Engineer: A lysine stands among glutamates and hydrophobic side chains on a helix of our target, a DUF465 domain-containing protein from Limisphaerales. We start from an 84-residue minibinder.

Target: MNLKQQGLRLMDLHHPLLADFPEMREIILKLRSECGQFRKMYEEYHRIDDHICRIEEDLERASLEELEELKMRRVQLKDALYHQCFVAQHRSNQVAVAA

Starting binder: SEIKEILRSFFSKYPKAYFFRERIEEFENEKDEKAAVLKAIRSMAEDHGKLSRRERKLLKLAEQGKLSDKEFEKFIRRFILSFI

This is the structural model for those sequences.
């Protein structure tokens, strides 16, 4: 049991993309600013993450099945976002080497 | 056993959760596999510092033997989906 959780509100339950993939911080920020499709998925990921957190903190009602579906969608978005970052990072490295 | 089948089915569906299987193996000396799974869940929650009020309640119920096998499987799935 984490001592921080005794006598305090619940800890931050969020899974921000930048915290989960710190090694990809630069490419995440670049794609978020430059690619509208990536930014929309990034925002959707965080919207779903916030939704899940509200349910788990008992601030919003949902069935256990609805919670599971939201968590699966978060996984799918995280995988898609990671893949786009990975491709973009390798494509950038390939151009630099060729130059 | 029923727990072994639950785990086998789970890891077939979520291969990215290999770290959870590895954590369960760290507690393989427990009396039964359910105890190993529960210790693995508690261990992961402590390492990451993320255990919701709902999850804490369900974990306590599971440790008290108060969840059916179906409820236990659903708890594991919902808990681990936050780590993959």

How do they meet?

Analyst: That lysine, target K71, forms a salt bridge with binder E55. The binder's fifth helix lies along the target from L64 to K78, while binder K50 reaches a loop around H14. All structures and outcomes here are model predictions, untested by experiment.

Engineer: What does the first trial, K74T, do?

Analyst: It underperforms the starting design in silico. K74, in the binder's fifth helix, forms a salt bridge with target E65. Threonine is short and uncharged, so losing that pairing may matter, but no reliable pose emerges to check.

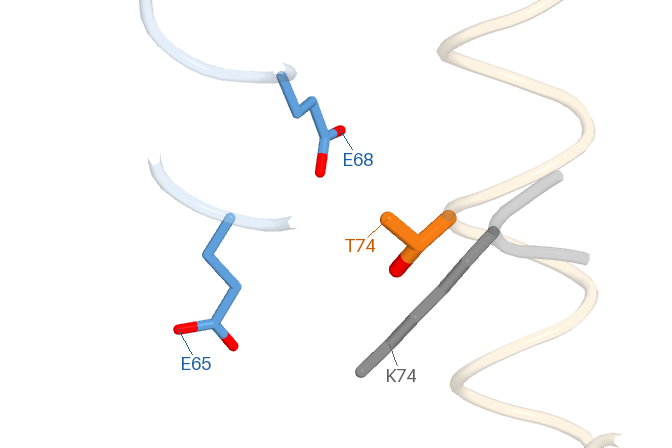
K74T near target E65 and E68, with the old side chain gray, the new one orange and target residues blue. Dashes in these pictures mark polar contacts in a single prediction; a bond that most other predictions lack is treated as absent in the text.

Engineer: And L81V, in the same helix?

Analyst: In silico, it underperforms the start. Leucine rests against target K71 and M72. Valine reaches less far and suits helices less well, either of which could hurt, though its placement is uncertain.

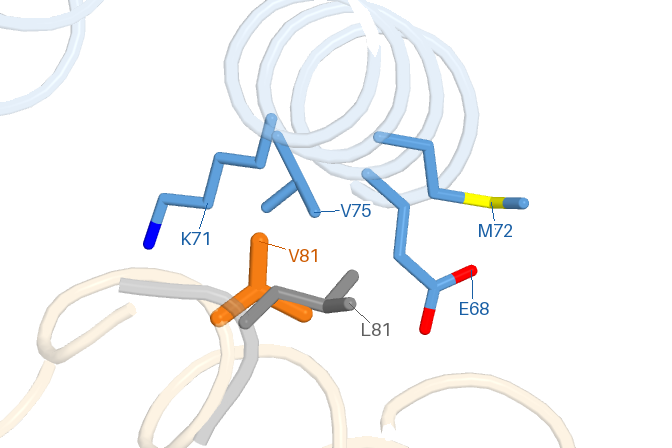
L81V with target E68, K71, M72 and V75.

Engineer: What about K50N?

Analyst: This loop change underperforms in silico. Lysine hydrogen-bonds to the backbone of target D12 and H14 and lies against H15. Asparagine probably lacks the reach or charge, but again the pose is unclear. The start remains the current lead.

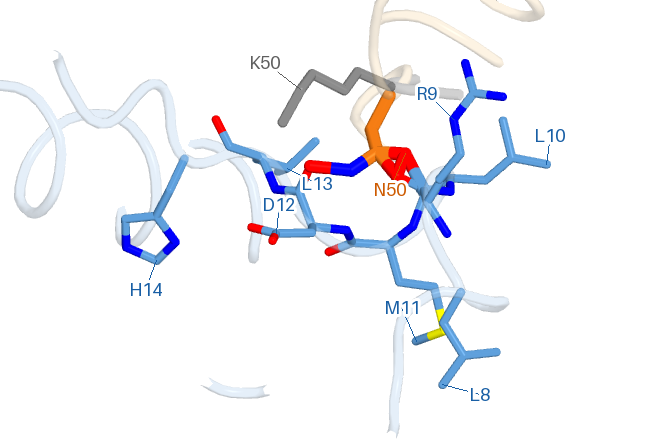
K50N beside target residues L8 to H14.

Engineer: How does K16R fare, in the second helix?

Analyst: It ties with the current lead in silico. Arginine keeps the salt bridge to target D79 but approaches the like-charged K78. Binder Y14 gains packing on target V75, while binder R78 and S82 lose hydrogen bonds to K71 and R74, respectively.

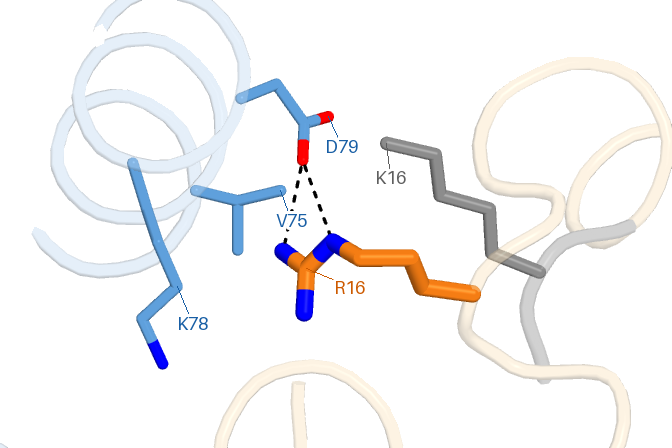
K16R with target V75, K78 and D79.

Engineer: And K16S?

Analyst: It outperforms the current lead in silico by a wide margin and replaces it. A hydrogen bond to target D79 succeeds the salt bridge, and the pose shifts. Binder Y14 settles on target V75 and K50 on L13. Binder R78 loses its hydrogen bond to target K71 and sits near that positive charge, while S82 loses its bond to R74. I infer that a small side chain permits a better overall fit.

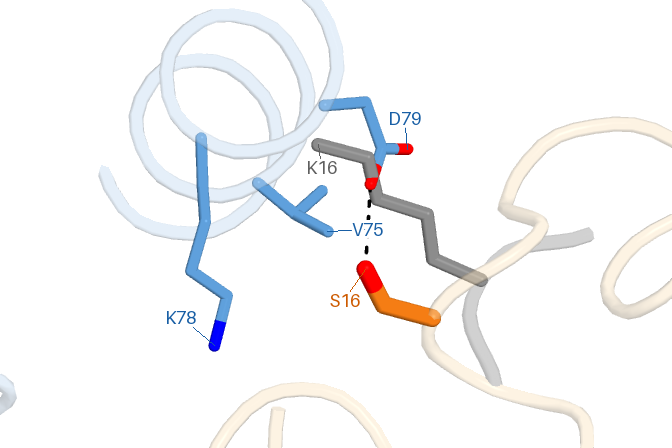
K16S with target V75, K78 and D79, the old binder overlaid on the new pose.

Engineer: What happens with R78L, in the fifth helix?

Analyst: It underperforms the current lead in silico. Leucine removes the like-charge pairing with target K71 and packs against L64, L67, E68 and K71. But the pose moves: binder R53 and R54 gain hydrogen bonds, while S16 loses its bond to target D79 and K50 its bond to H14. Local packing seems to cost contacts elsewhere.

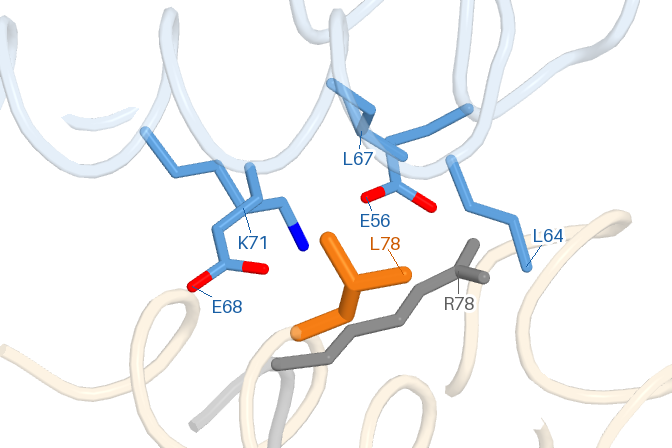
R78L with target E56, L64, L67, E68 and K71.

Engineer: What of K50T?

Analyst: In silico it underperforms badly. Lysine lies along target L13 and H15 and hydrogen-bonds to the H14 backbone. Threonine only grazes that loop, apparently too short to hold it.

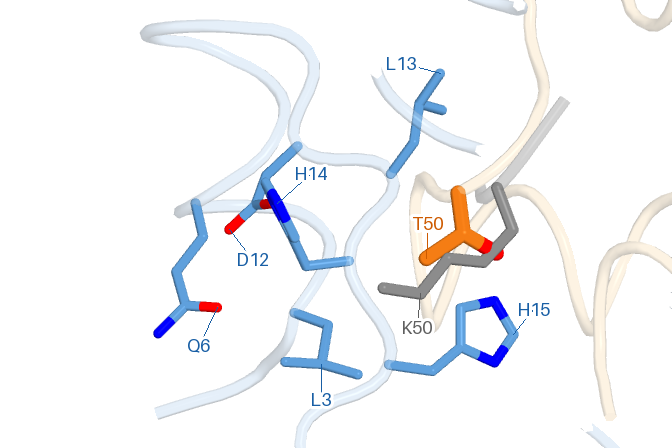
K50T with target D12, L13, H14 and H15.

Engineer: And Y14Q, in a binder loop?

Analyst: The glutamine version underperforms in silico. Both residues pack on target V75, so the contacts leave this unexplained. An aromatic ring may cover valine better.

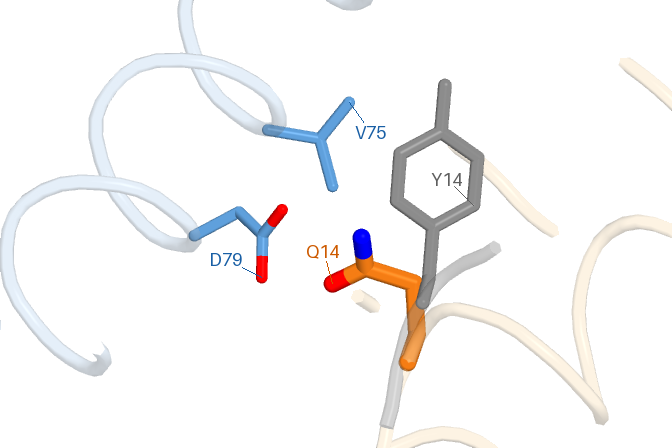
Y14Q with target V75 and D79, the old binder overlaid on the new pose.

Engineer: How about R78Q?

Analyst: It heavily underperforms the current lead in silico. Arginine's positive charge near target K71 is gone, but glutamine merely brushes E68. Taken with leucine, this suggests that arginine's length and charge suit the surrounding glutamates.

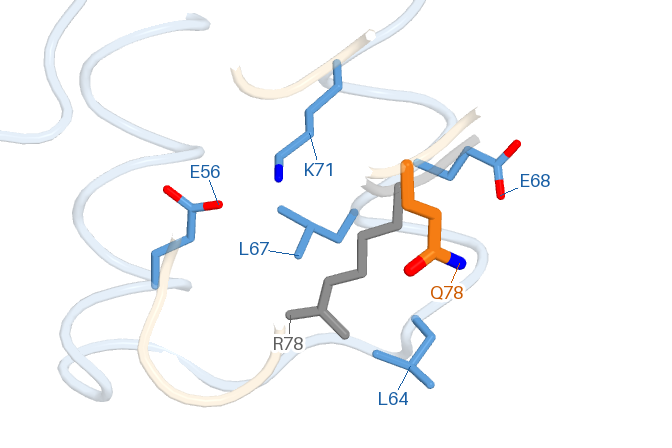
R78Q with target E56, L64, L67, E68 and K71.

Engineer: What does K50E do?

Analyst: It underperforms by a large margin in silico. Glutamate touches target M11 instead of L13, H14 and H15. It cannot donate lysine's hydrogen bond to the backbone, and nearby target D12 may repel it.

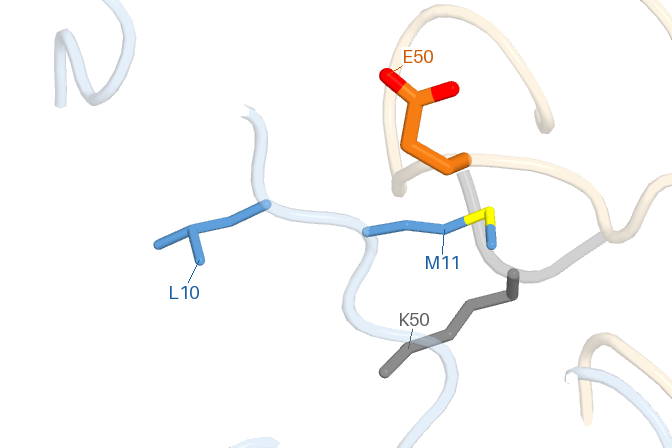
K50E with target L10 and M11, the old binder overlaid on the new pose.

Engineer: And M44T, in the third helix?

Analyst: It outperforms the current lead in silico and is carried forward with K16S. Neither residue touches the target consistently, so contacts offer no explanation. An effect on the binder's own fold is possible.

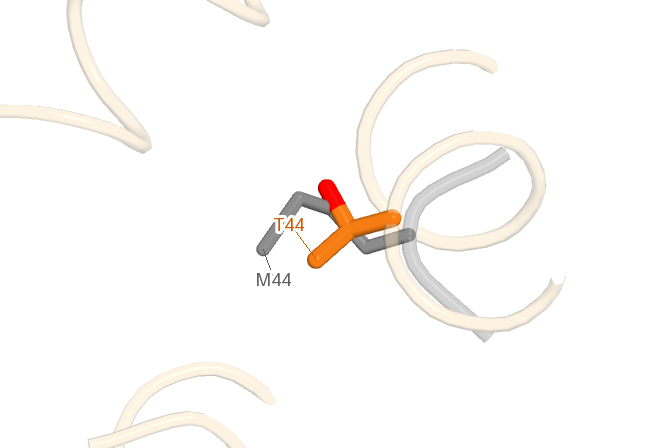
M44T, with no target residue close enough to draw.

Engineer: What does K74T do on this background?

Analyst: In silico, it comes out level with the current lead, which stays. Binder K74 now has no stable target contact, nor does threonine, which may explain the difference from the first trial. Binder R78 trades its salt bridge to target E56 for one to E68, and S52 loses a hydrogen bond to E56.

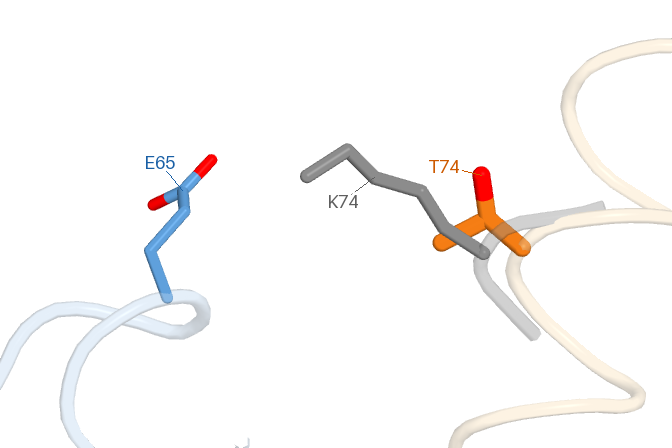
K74T with target E65.

Engineer: What about F79A, also in the fifth helix?

Analyst: Alanine outperforms phenylalanine in silico, giving a new current lead. Neither holds a target contact, but neighboring R78 leaves target E56 and K71 for salt bridges with E65 and E68. Binder R54 packs on target L64, while S52 loses its hydrogen bond to E56. Removing the ring may let the helix sit differently, though the previous trial rearranges R78 similarly without benefit.

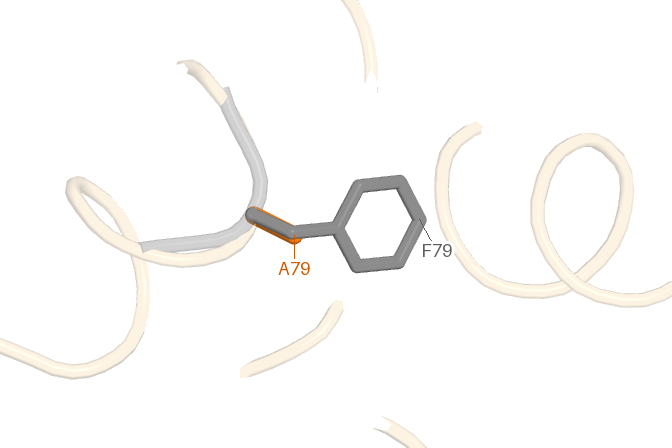
F79A, with no target residue close enough to draw.

Engineer: And K13N, in the first helix?

Analyst: It makes no clear difference in silico. Lysine only skims target Q76 and asparagine has no lasting contact, so little seems at stake.

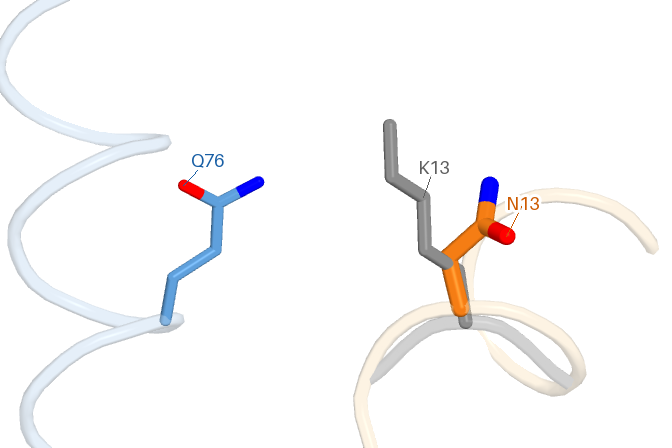
K13N with target Q76.

Engineer: How does S16R compare?

Analyst: It underperforms the current lead in silico. Serine hydrogen-bonds to target D79 through both backbone and side chain. Arginine makes a salt bridge there and packs on target F21 and K78, but binder P15 loses contact with D79, R54 with L64, and R78 with E65. As with lysine, a long side chain seems to hinder the fit.

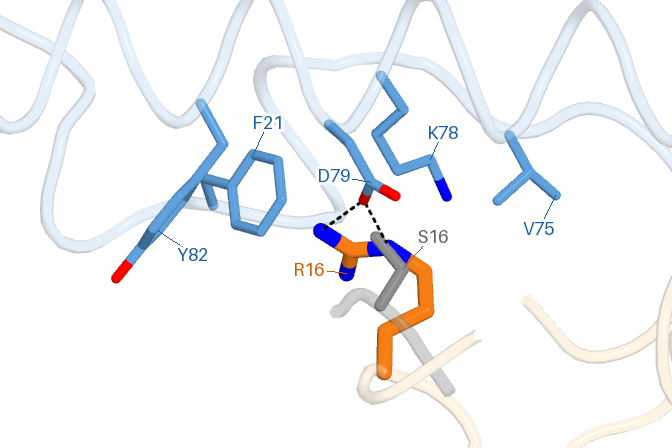
S16R with target F21, V75, K78, D79 and Y82.

Engineer: What about S52N, in the loop after K50?

Analyst: It matches the current lead in silico. Asparagine keeps serine's packing on target E56 and adds a hydrogen bond, with no evident benefit.

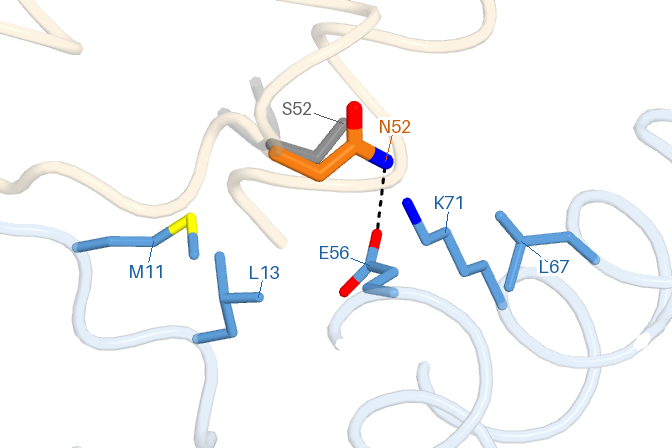
S52N with target M11, L13, E56, L67 and K71.

Engineer: And S52D?

Analyst: The in silico result is about even. Aspartate still packs on target E56 despite their like charges. Binder R54 loses target L64, and R78 loses its salt bridges to E65 and E68, so those contacts alone cannot be decisive.

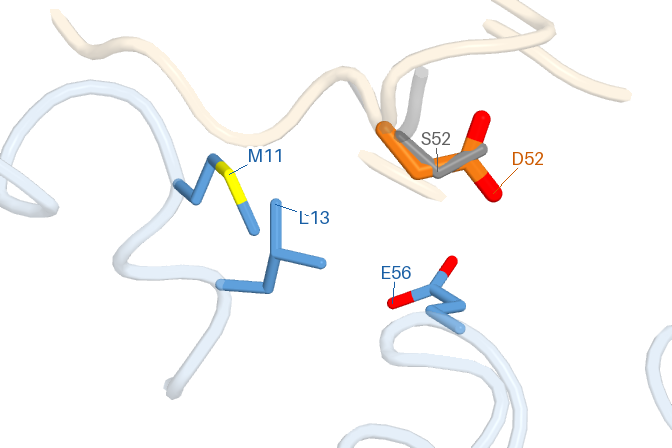
S52D with target M11, L13 and E56.

Engineer: What does Y14K give?

Analyst: It underperforms the current lead in silico. Tyrosine packs on target V75, whereas lysine hardly reaches V75 or D79. As with glutamine, a flexible polar chain seems a poor substitute for the ring.

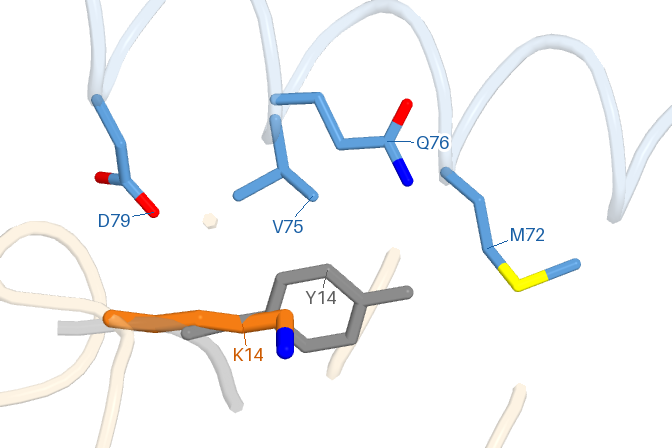
Y14K with target M72, V75, Q76 and D79.

Engineer: Which design is best overall?

Analyst: K16S/M44T/F79A, which far outperforms the start in silico and has a confidently predicted interface.

Final binder: SEIKEILRSFFSKYPSAYFFRERIEEFENEKDEKAAVLKAIRSTAEDHGKLSRRERKLLKLAEQGKLSDKEFEKFIRRAILSFI

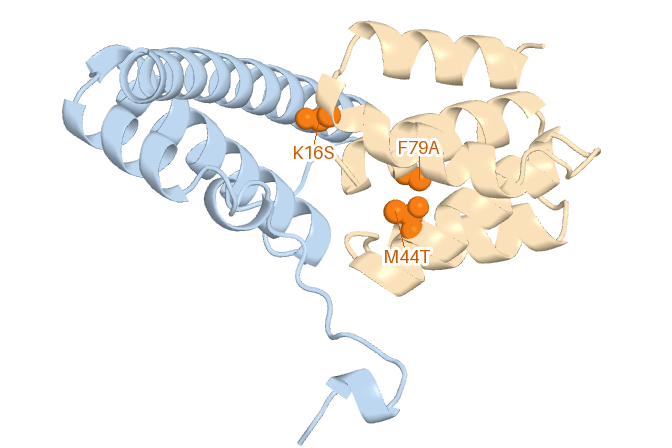
The final complex, with the target pale blue, the binder pale orange and the changed side chains as orange spheres.

Engineer: So what does this target want from a binder?

Analyst: The predictions favor a small hydrogen-bonding serine at binder position 16, facing target D79, and an aromatic tyrosine at 14, against V75. They favor lysine at 50 to reach the loop from L13 to H15, arginine at 78 among L64, E65 and E68, and leucine over valine at 81, against K71 and M72. Binder E55 and S82 also engage target K71, and I84 covers V75, though no trial varies them.

Binder positions 13, 52 and, in the improved design, 74 tolerate the changes tried. Threonine at 44 and alanine at 79 are favored without steady target contact. The predictions argue against long basic residues at 16, shorter or acidic ones at 50, leucine or glutamine at 78, and flexible polar ones at 14. An added contact is worth judging by how the whole interface settles around it.